# Mutating a minibinder against an Actinacidiphila SRPBCC protein

The target was an SRPBCC domain-containing protein from Actinacidiphila, or possibly one domain of it.

Target sequence: MTSDNSYTKTLSLAATREEVFAALTDPDQVTAWWSAKSTTGSGETGGELQITFGTEEQPTVMRVLAAHRPDVVVWEVTSSPLIPDWEGTRPTFTMTTTDGGCRLDFTHHGLVPTLECFELCNVDWRRFLVRLGAHAEQHG

Starting binder, 64 residues: MEKALRFLARLAEKVLKKGKASKWIIKYFYDRLIYFMSKYPDKNSKLFKKSKKYAEELKKLLKQ

Folding the sequences together gives this model.
């Protein structure tokens, strides 16, 4: 991984780092904020999350490259049937404590402006991260 | 805008041909098609008309 112009987004959340970390590593919480049907597997380092949005759809699969409690989660997308350009890319979440709770720094390594999906995925992450943040703030 | 709408239309076509997508998937493609169609300037283009057709088909599936 070298420097790139991958998609980034920063959010200021009222949740703690620990609450955001739990939302990213607990499969039931992933199901909740992503409005998925189910998530199976493990959100810990070396694990794999299988996120299913429907019974007939192949899952989106995230290999968990790092889950360093409470401040870093790194996924690698190993299967992405809805958005194939995601395969091999790495959604990366970094949490820093602030006076109001937590700053979430999100980088989707490999999601770059030349990808066909970039504009769509920009809309996607803006909405998904708002849902993640709202979930973490409510379940803290 | 054209690149995103063309990409979405291609994926939406695949979803409609399968006929087994969940409501989450159907709603996702509908919402995104409407979003990018609203920003696409040429409402008379082949791309826009195809996108509109797919959006209407997806909307019907959401009402079932």
């Amino acid at each position: 991984m070298t420097s790139d112009n991958s998609y980034t987004k920063t959010l200021s959340l009222a949740a703690t780092r620990e609450e955001v970390f739990a939302a990213l590593t607990d499969p039931d919480q992933v199901t909740a904020w992503w409005s998925a049907k189910s998530t199976t597997g493990s959100g810990e380092t070396g694990g794999e999350l299988q996120i299913t949005f429907g019974t007939e759809e192949q899952p989106t699969v995230m290999r968990v490259l790092a889950a360093h409690r409470p401040d870093v989660v790194v996924w690698e997308v190993t299967s992405s049937p809805l958005i194939p350009d995601w395969e091999g890319t790495r959604p990366t979440f970094t949490m820093t404590t602030t006076d109001g709770g937590c700053r979430l720094d999100f980088t989707h390594h490999g999601l770059v402006p030349t990808l066909e999906c970039f504009e769509l995925c920009n809309v996607d992450w803006r909405r998904f991260l708002v849902r993640l943040g709202a979930h973490a703030e409510q379940h803290g | 805008m054209e690149k995103a709408l063309r990409f979405l239309a291609r994926l939406a076509e695949k979803v409609l041909k399968k006929g087994k997508a969940s409501k989450w998937i159907i709603k996702y493609f509908y919402d995104r098609l409407i979003y990018f169609m609203s920003k696409y300037p040429d409402k008379n283009s082949k791309l826009f008309k195809k996108s509109k057709k797919y959006a209407e088909e997806l909307k019907k599936l959401l009402k079932q």

The site centred on a helical stretch of the target, where hydrophobic Leu120 and Val123 lay among acidic Glu116, Glu119 and Asp124, and extended to loops carrying Ser35, Phe53 and Leu82. The binder faced it with two helices and their connecting loop.

All structures were computed, and each effect reflects how a predicted interface scored, with nothing measured. Each mutant was made from the baseline, the best design so far, and compared with it.

## Tyr35Pro

Tyr35, in binder helix 2, rested against target Val123. With proline there, the modelled interaction got weaker. Pro35 made no steady contact, although binder Phe29 gained one with target Leu82. Proline probably both removed useful packing and strained the helix.

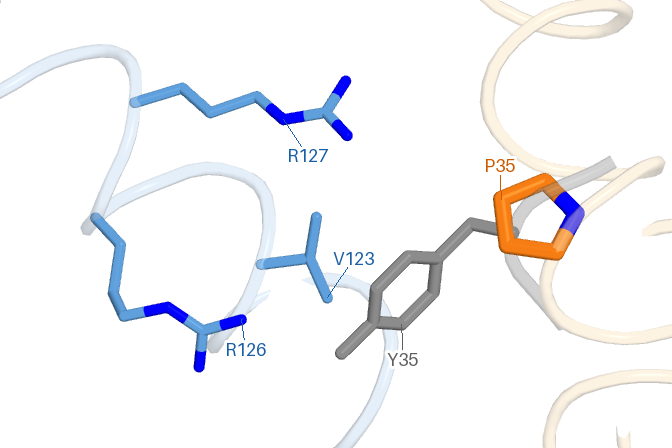
Tyr35Pro near target Val123, Arg126 and Arg127, with the old side chain gray, the new one orange and target residues blue. Only one of the repeated predictions is pictured each time, with dashes for its possible hydrogen bonds; the text follows the consensus of the predictions, so the two can differ.

## Arg32Asn, Tyr35Leu and Phe36Ile

All three helix 2 residues touched target Val123. Arg32 also met target Leu120 and formed a salt bridge with Asp124, while Phe36 covered target Glu119 and Leu120. The mutant scored far below the baseline. It could not be placed confidently, perhaps because three neighbouring contact residues shrank together.

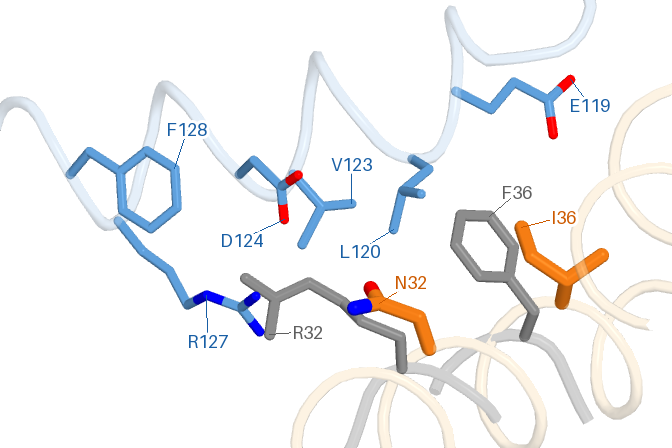
Arg32Asn and Phe36Ile beside target Glu119, Leu120, Val123 and Asp124.

## Trp24Met and Tyr28Asn

In helix 2, Trp24 lay against target Ser35 and Phe53 and hydrogen-bonded to the Ser35 backbone; Tyr28 hydrogen-bonded to target Asp124. The predicted effect was strongly negative. No reliable pose emerged. Losing aromatic surface was a plausible cause, but neither mutation was isolated.

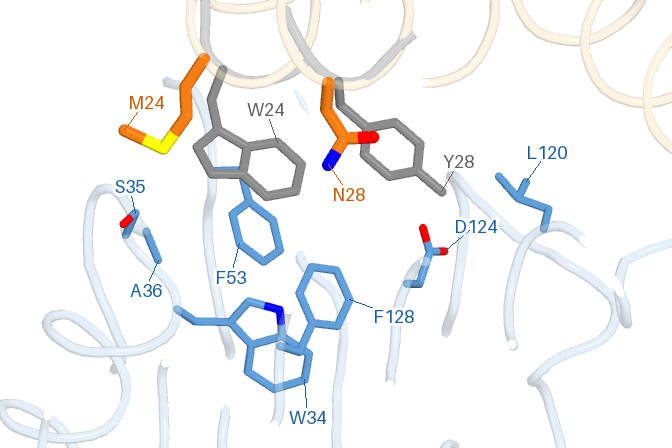
Trp24Met and Tyr28Asn laid onto the baseline pose, near target Ser35, Phe53 and Asp124.

## Ser22Gln, Tyr28Trp and Arg32Asn

Ser22, in the binder loop, hydrogen-bonded to the backbone of target Phe53, while Tyr28 and Arg32 engaged target Asp124. These mutations were expected to hurt badly. The binder's placement became uncertain, possibly because both partners of Asp124 changed at once.

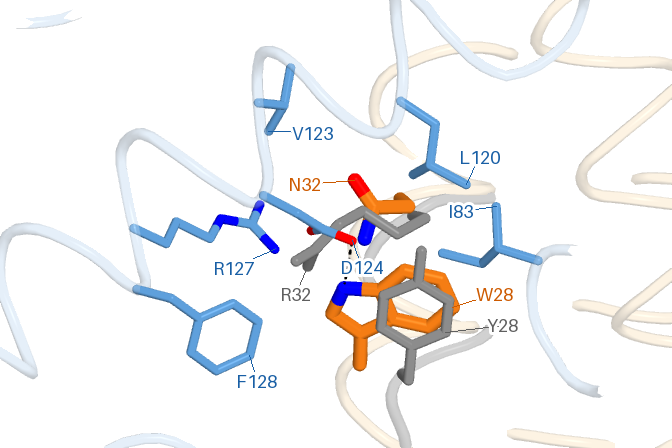
Arg32Asn and Tyr28Trp near target Ile83, Leu120 and Asp124.

## Ala21Val and Phe36Arg

Binder loop residue Ala21 had no steady contact, whereas Phe36 covered target Glu119, Leu120 and Val123. The modelled interaction got much weaker, with no dependable pose. Arginine may have suited that largely nonpolar patch poorly, though Val21 could have contributed.

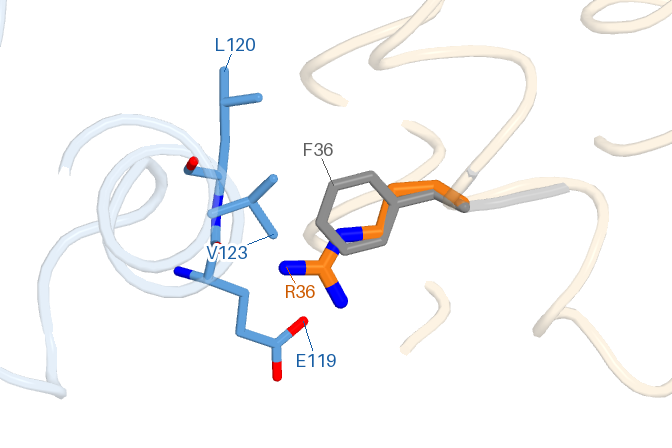
Phe36Arg laid onto the baseline pose, beside target Glu119, Leu120 and Val123.

## Arg10Leu and Phe29Val

Arg10, in helix 1, formed a salt bridge with target Glu116, and Phe29, in helix 2, grazed target Leu82. The mutant scored about level with the baseline and was not kept. Neither new residue held a contact. Binder Phe7 lost its packing against target Glu116 and Cys117, while binder Leu11 reached Leu82. The salt bridge seemed dispensable here.

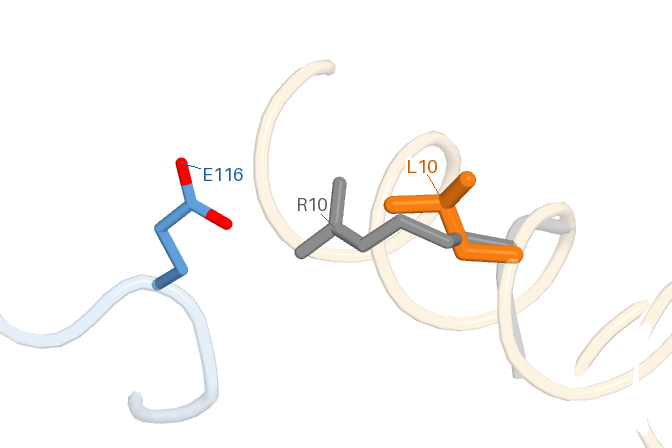
Arg10Leu beside target Glu116.

## Ala21Leu, Asp31Phe and Tyr35Phe

Ala21 in the loop and Asp31 in helix 2 lacked steady contacts; Tyr35 touched target Val123. The predicted effect was neutral, and the baseline stayed. Phe35 still met Val123, suggesting that the ring sufficed without its hydroxyl. Leu21 only brushed target Thr55, and Phe31 found no partner.

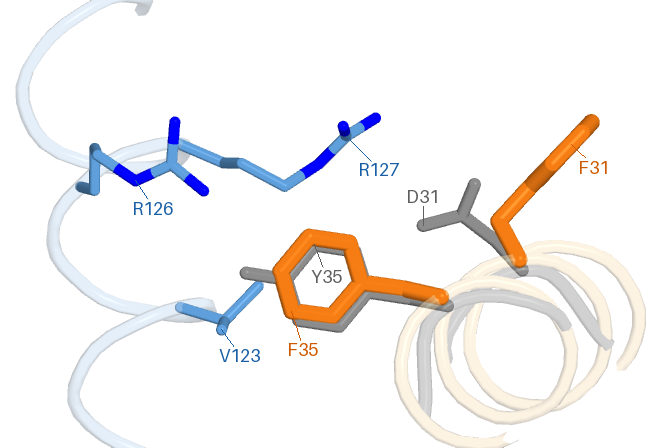
Tyr35Phe and Asp31Phe with target Val123, Arg126 and Arg127.

## Leu8Glu, Leu11Tyr and Lys20Arg

In helix 1, Leu8 sat against target Leu120 and Leu11 grazed target Leu82 and Ile83. Binder loop residue Lys20 had no steady contact. This mutant scored far below the baseline and had no trustworthy pose. A carboxylate facing Leu120 on an acidic surface was one likely liability.

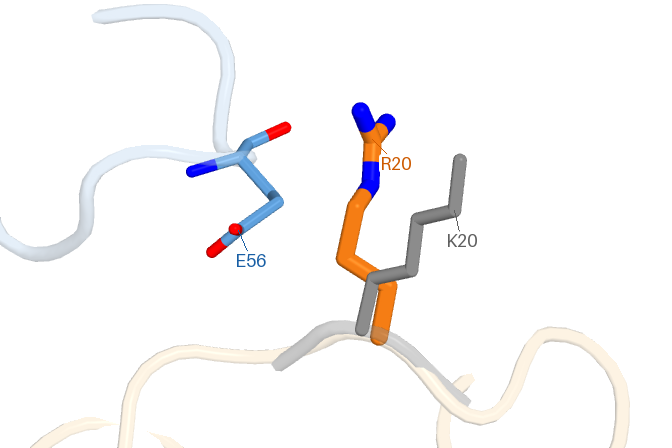
Lys20Arg laid onto the baseline pose, near target Glu56.

## Arg32Asn

Binder Arg32 paired with target Asp124 and touched Leu120 and Val123, but lay near the like charge of target Arg127. Alone, its replacement was expected to hurt. Asn32 kept Leu120 and hydrogen-bonded to Arg127, losing the salt bridge and Val123. Those contacts apparently outweighed any repulsion between the arginines.

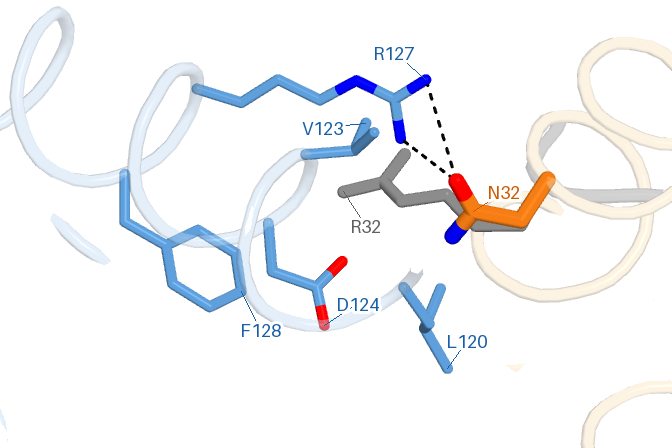
Arg32Asn among target Leu120, Val123, Asp124 and Arg127.

## Phe7Tyr

Phe7, in helix 1, lay against target Glu116, Cys117 and Leu120. The modelled interaction got stronger, and this mutant became the baseline. Tyr7 retained those contacts and hydrogen-bonded to the backbone of target Asp85, so its hydroxyl probably anchored the ring to another part of the site. Binder Leu11, Lys20 and Tyr28 also gained contacts with target Pro84, Glu57 and Ile83, respectively.

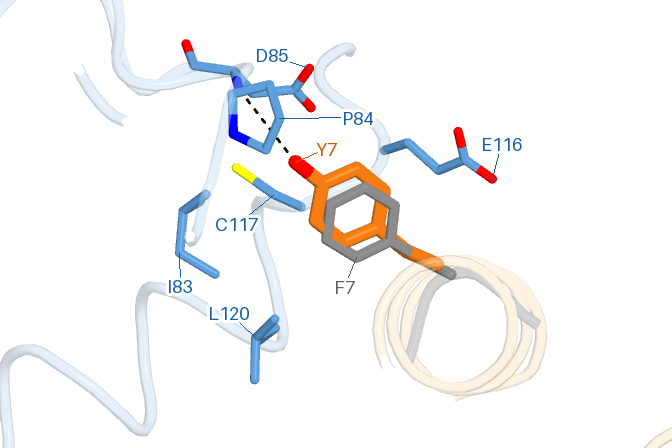
Phe7Tyr among target Asp85, Glu116, Cys117 and Leu120.

## Arg10Thr, Leu11Glu and Tyr35Phe

Arg10 paired with target Glu116, Leu11 touched target Pro84, and Tyr35 met target Val123 and hydrogen-bonded to Arg126. The predicted effect was strongly negative, leaving the pose unresolved. Because Tyr35Phe and the loss of Arg10 had been tolerated in earlier combinations, the new charge at position 11 was the likeliest cause.

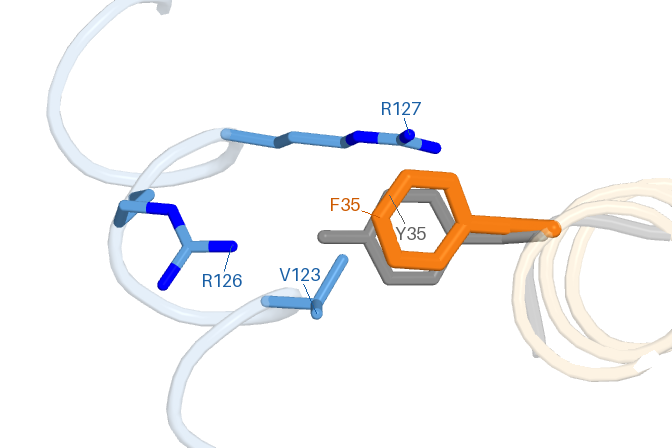
Tyr35Phe laid onto the baseline pose, near target Val123 and Arg126.

## Met1Arg, Ala21Val and Arg32His

The backbone of the binder's terminal Met1 hydrogen-bonded to target Glu119, Ala21 brushed target Thr55, and Arg32 paired with target Asp124. The mutant scored far below the baseline. Arg1 kept the backbone bond, Val21 had no steady contact, and binder Lys20 lost target Glu57. His32, usually uncharged, replaced the Asp124 salt bridge with a hydrogen bond, which may explain part of the drop.

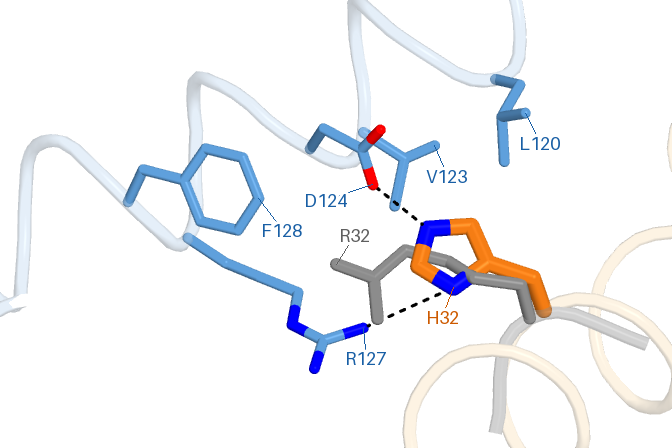
Arg32His beside target Leu120, Val123 and Asp124.

## Lys3Asn, Ala4Trp and Trp24Val

Early in helix 1, Lys3 grazed target residues Pro113 to Glu116, and Ala4 grazed target Glu116, Glu119 and Leu120. Trp24 touched target Ser35 and Phe53 and hydrogen-bonded to the backbone of target Trp34. The modelled interaction got much weaker. Without a credible pose, crowding by Trp4 and lost packing at position 24 remained conjectures.

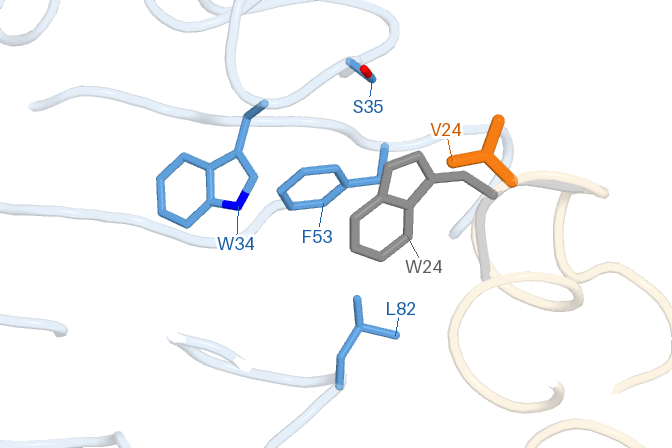
Trp24Val laid onto the baseline pose, near target Trp34, Ser35 and Phe53.

## Tyr7Phe and Trp24Val

Binder Tyr7 and Trp24 hydrogen-bonded to the target backbone at Asp85 and Trp34, respectively. This pair was expected to hurt. Both bonds disappeared, and Val24 only skimmed target Ser35 and Phe53. Undoing Phe7Tyr could account for the decline, so valine's share was unclear.

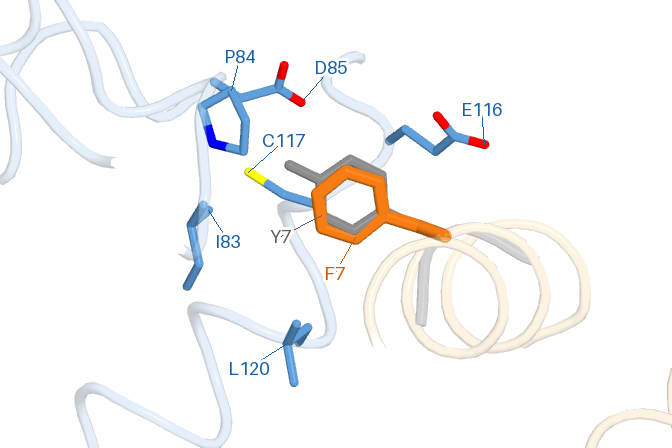
Tyr7Phe among target Asp85, Glu116, Cys117 and Leu120.

## Trp24Tyr and Ile25Thr

Early in helix 2, Trp24 contacted target Trp34, Ser35 and Phe53, and Ile25 touched target Glu56 and Leu82. The mutant scored above the baseline, and both mutations were carried forward. Tyr24 settled against Phe53 and Leu82, while Thr25 and binder Ser22 hydrogen-bonded to target Glu57, which lost its salt bridge to binder Lys20. Small hydroxyl residues probably suited that carboxylate, though neither mutation was tested alone.

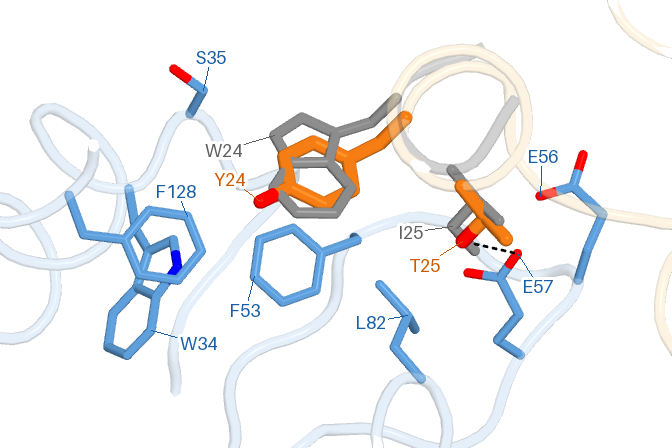
Trp24Tyr and Ile25Thr near target Phe53, Glu57 and Leu82.

## Ala21Tyr and Arg32Tyr

Ala21 lightly touched target Glu56 and Glu57, and Arg32 still paired with target Asp124. The predicted effect was large and negative. Tyr21 lay against Glu57, and Tyr32 kept target Leu120 and Val123 while hydrogen-bonding to Asp124. Binder Leu11 lost target Pro84, and Phe36 lost Val123. A neutral residue again seemed a poor substitute for Arg32, although Tyr21 may have shared the blame.

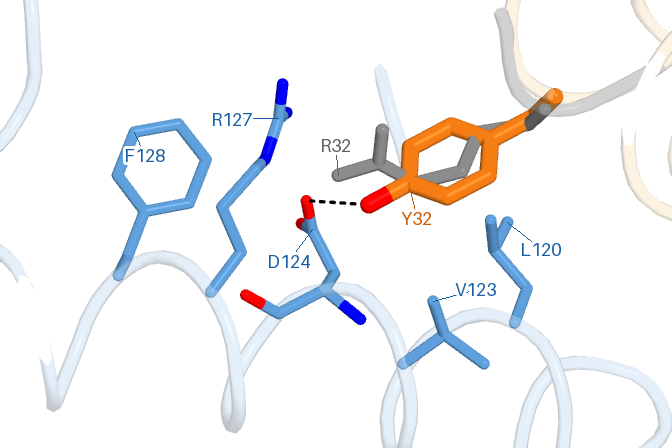
Arg32Tyr beside target Leu120, Val123 and Asp124.

## Lys3Met, Val15Trp and Lys39Arg

Lys3 rested against target Glu116, while Val15 in helix 1 and Lys39 in helix 2 had no steady contacts. The modelled interaction got stronger, and all three mutations joined the baseline. Met3 kept Glu116, Arg39 remained unengaged, and Trp15 reached target Glu57, Pro81 and Leu82. Its large ring plausibly filled space that valine could not, but its contribution was not isolated.

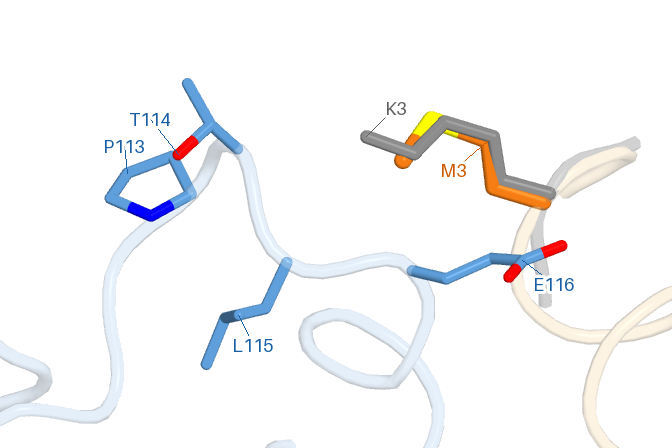
Lys3Met near target Pro113, Thr114, Leu115 and Glu116.

## Met1Ala

Met1 hydrogen-bonded through its backbone to target Glu119. Alanine was expected to make little difference, and the baseline was retained. Ala1 made the same bond, as Arg1 had, suggesting that this contact did not depend on the side chain.

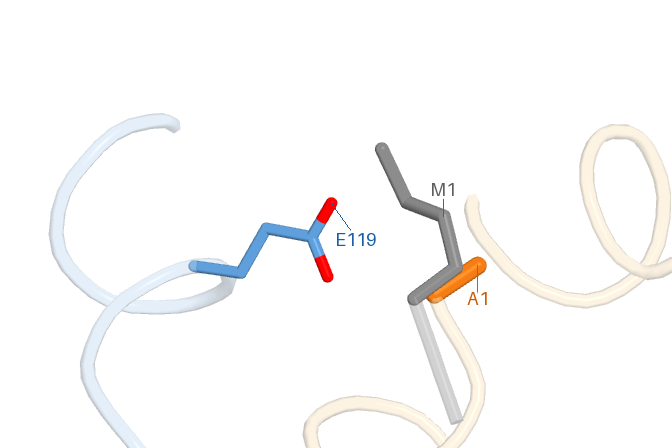
Met1Ala beside target Glu119.

## The final design and what the target favored

The best design carried Lys3Met, Phe7Tyr, Val15Trp, Trp24Tyr, Ile25Thr and Lys39Arg. It scored far above the start, with a confidently predicted interface.

Final sequence: MEMALRYLARLAEKWLKKGKASKYTIKYFYDRLIYFMSRYPDKNSKLFKKSKKYAEELKKLLKQ

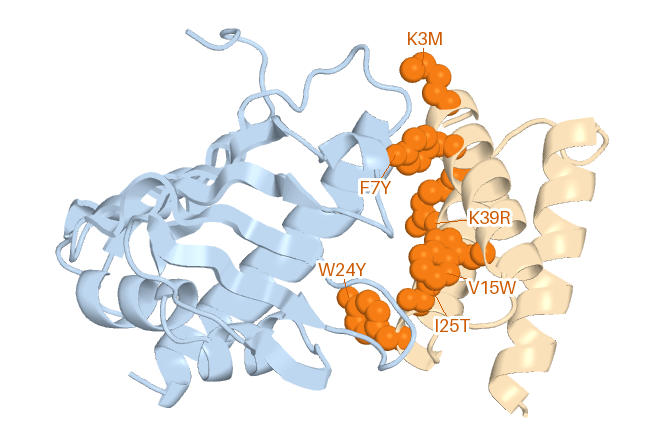
The final complex, with the target pale blue, the binder pale orange and side chains that differ from the start as orange spheres.

Against the target helix, the predictions favored nonpolar packing from binder Leu8, Phe36 and a ring at position 35 over target Leu120 and Val123, with Arg32 and Tyr28 engaging target Asp124. Single mutations gave the clearest support to arginine at 32 and to tyrosine at 7, whose hydroxyl could reach the backbone of target Asp85.

Against the target loops, combined mutations favored Trp15 and Tyr24 around target Leu82, with the small hydroxyl residues Ser22 and Thr25 facing target Glu57. Binder positions 1, 10 and 29 appeared more forgiving. The predictions argued against proline at 35 and neutral replacements for Arg32 and, less certainly, against charged residues at the hydrophobic positions 8, 11 and 36.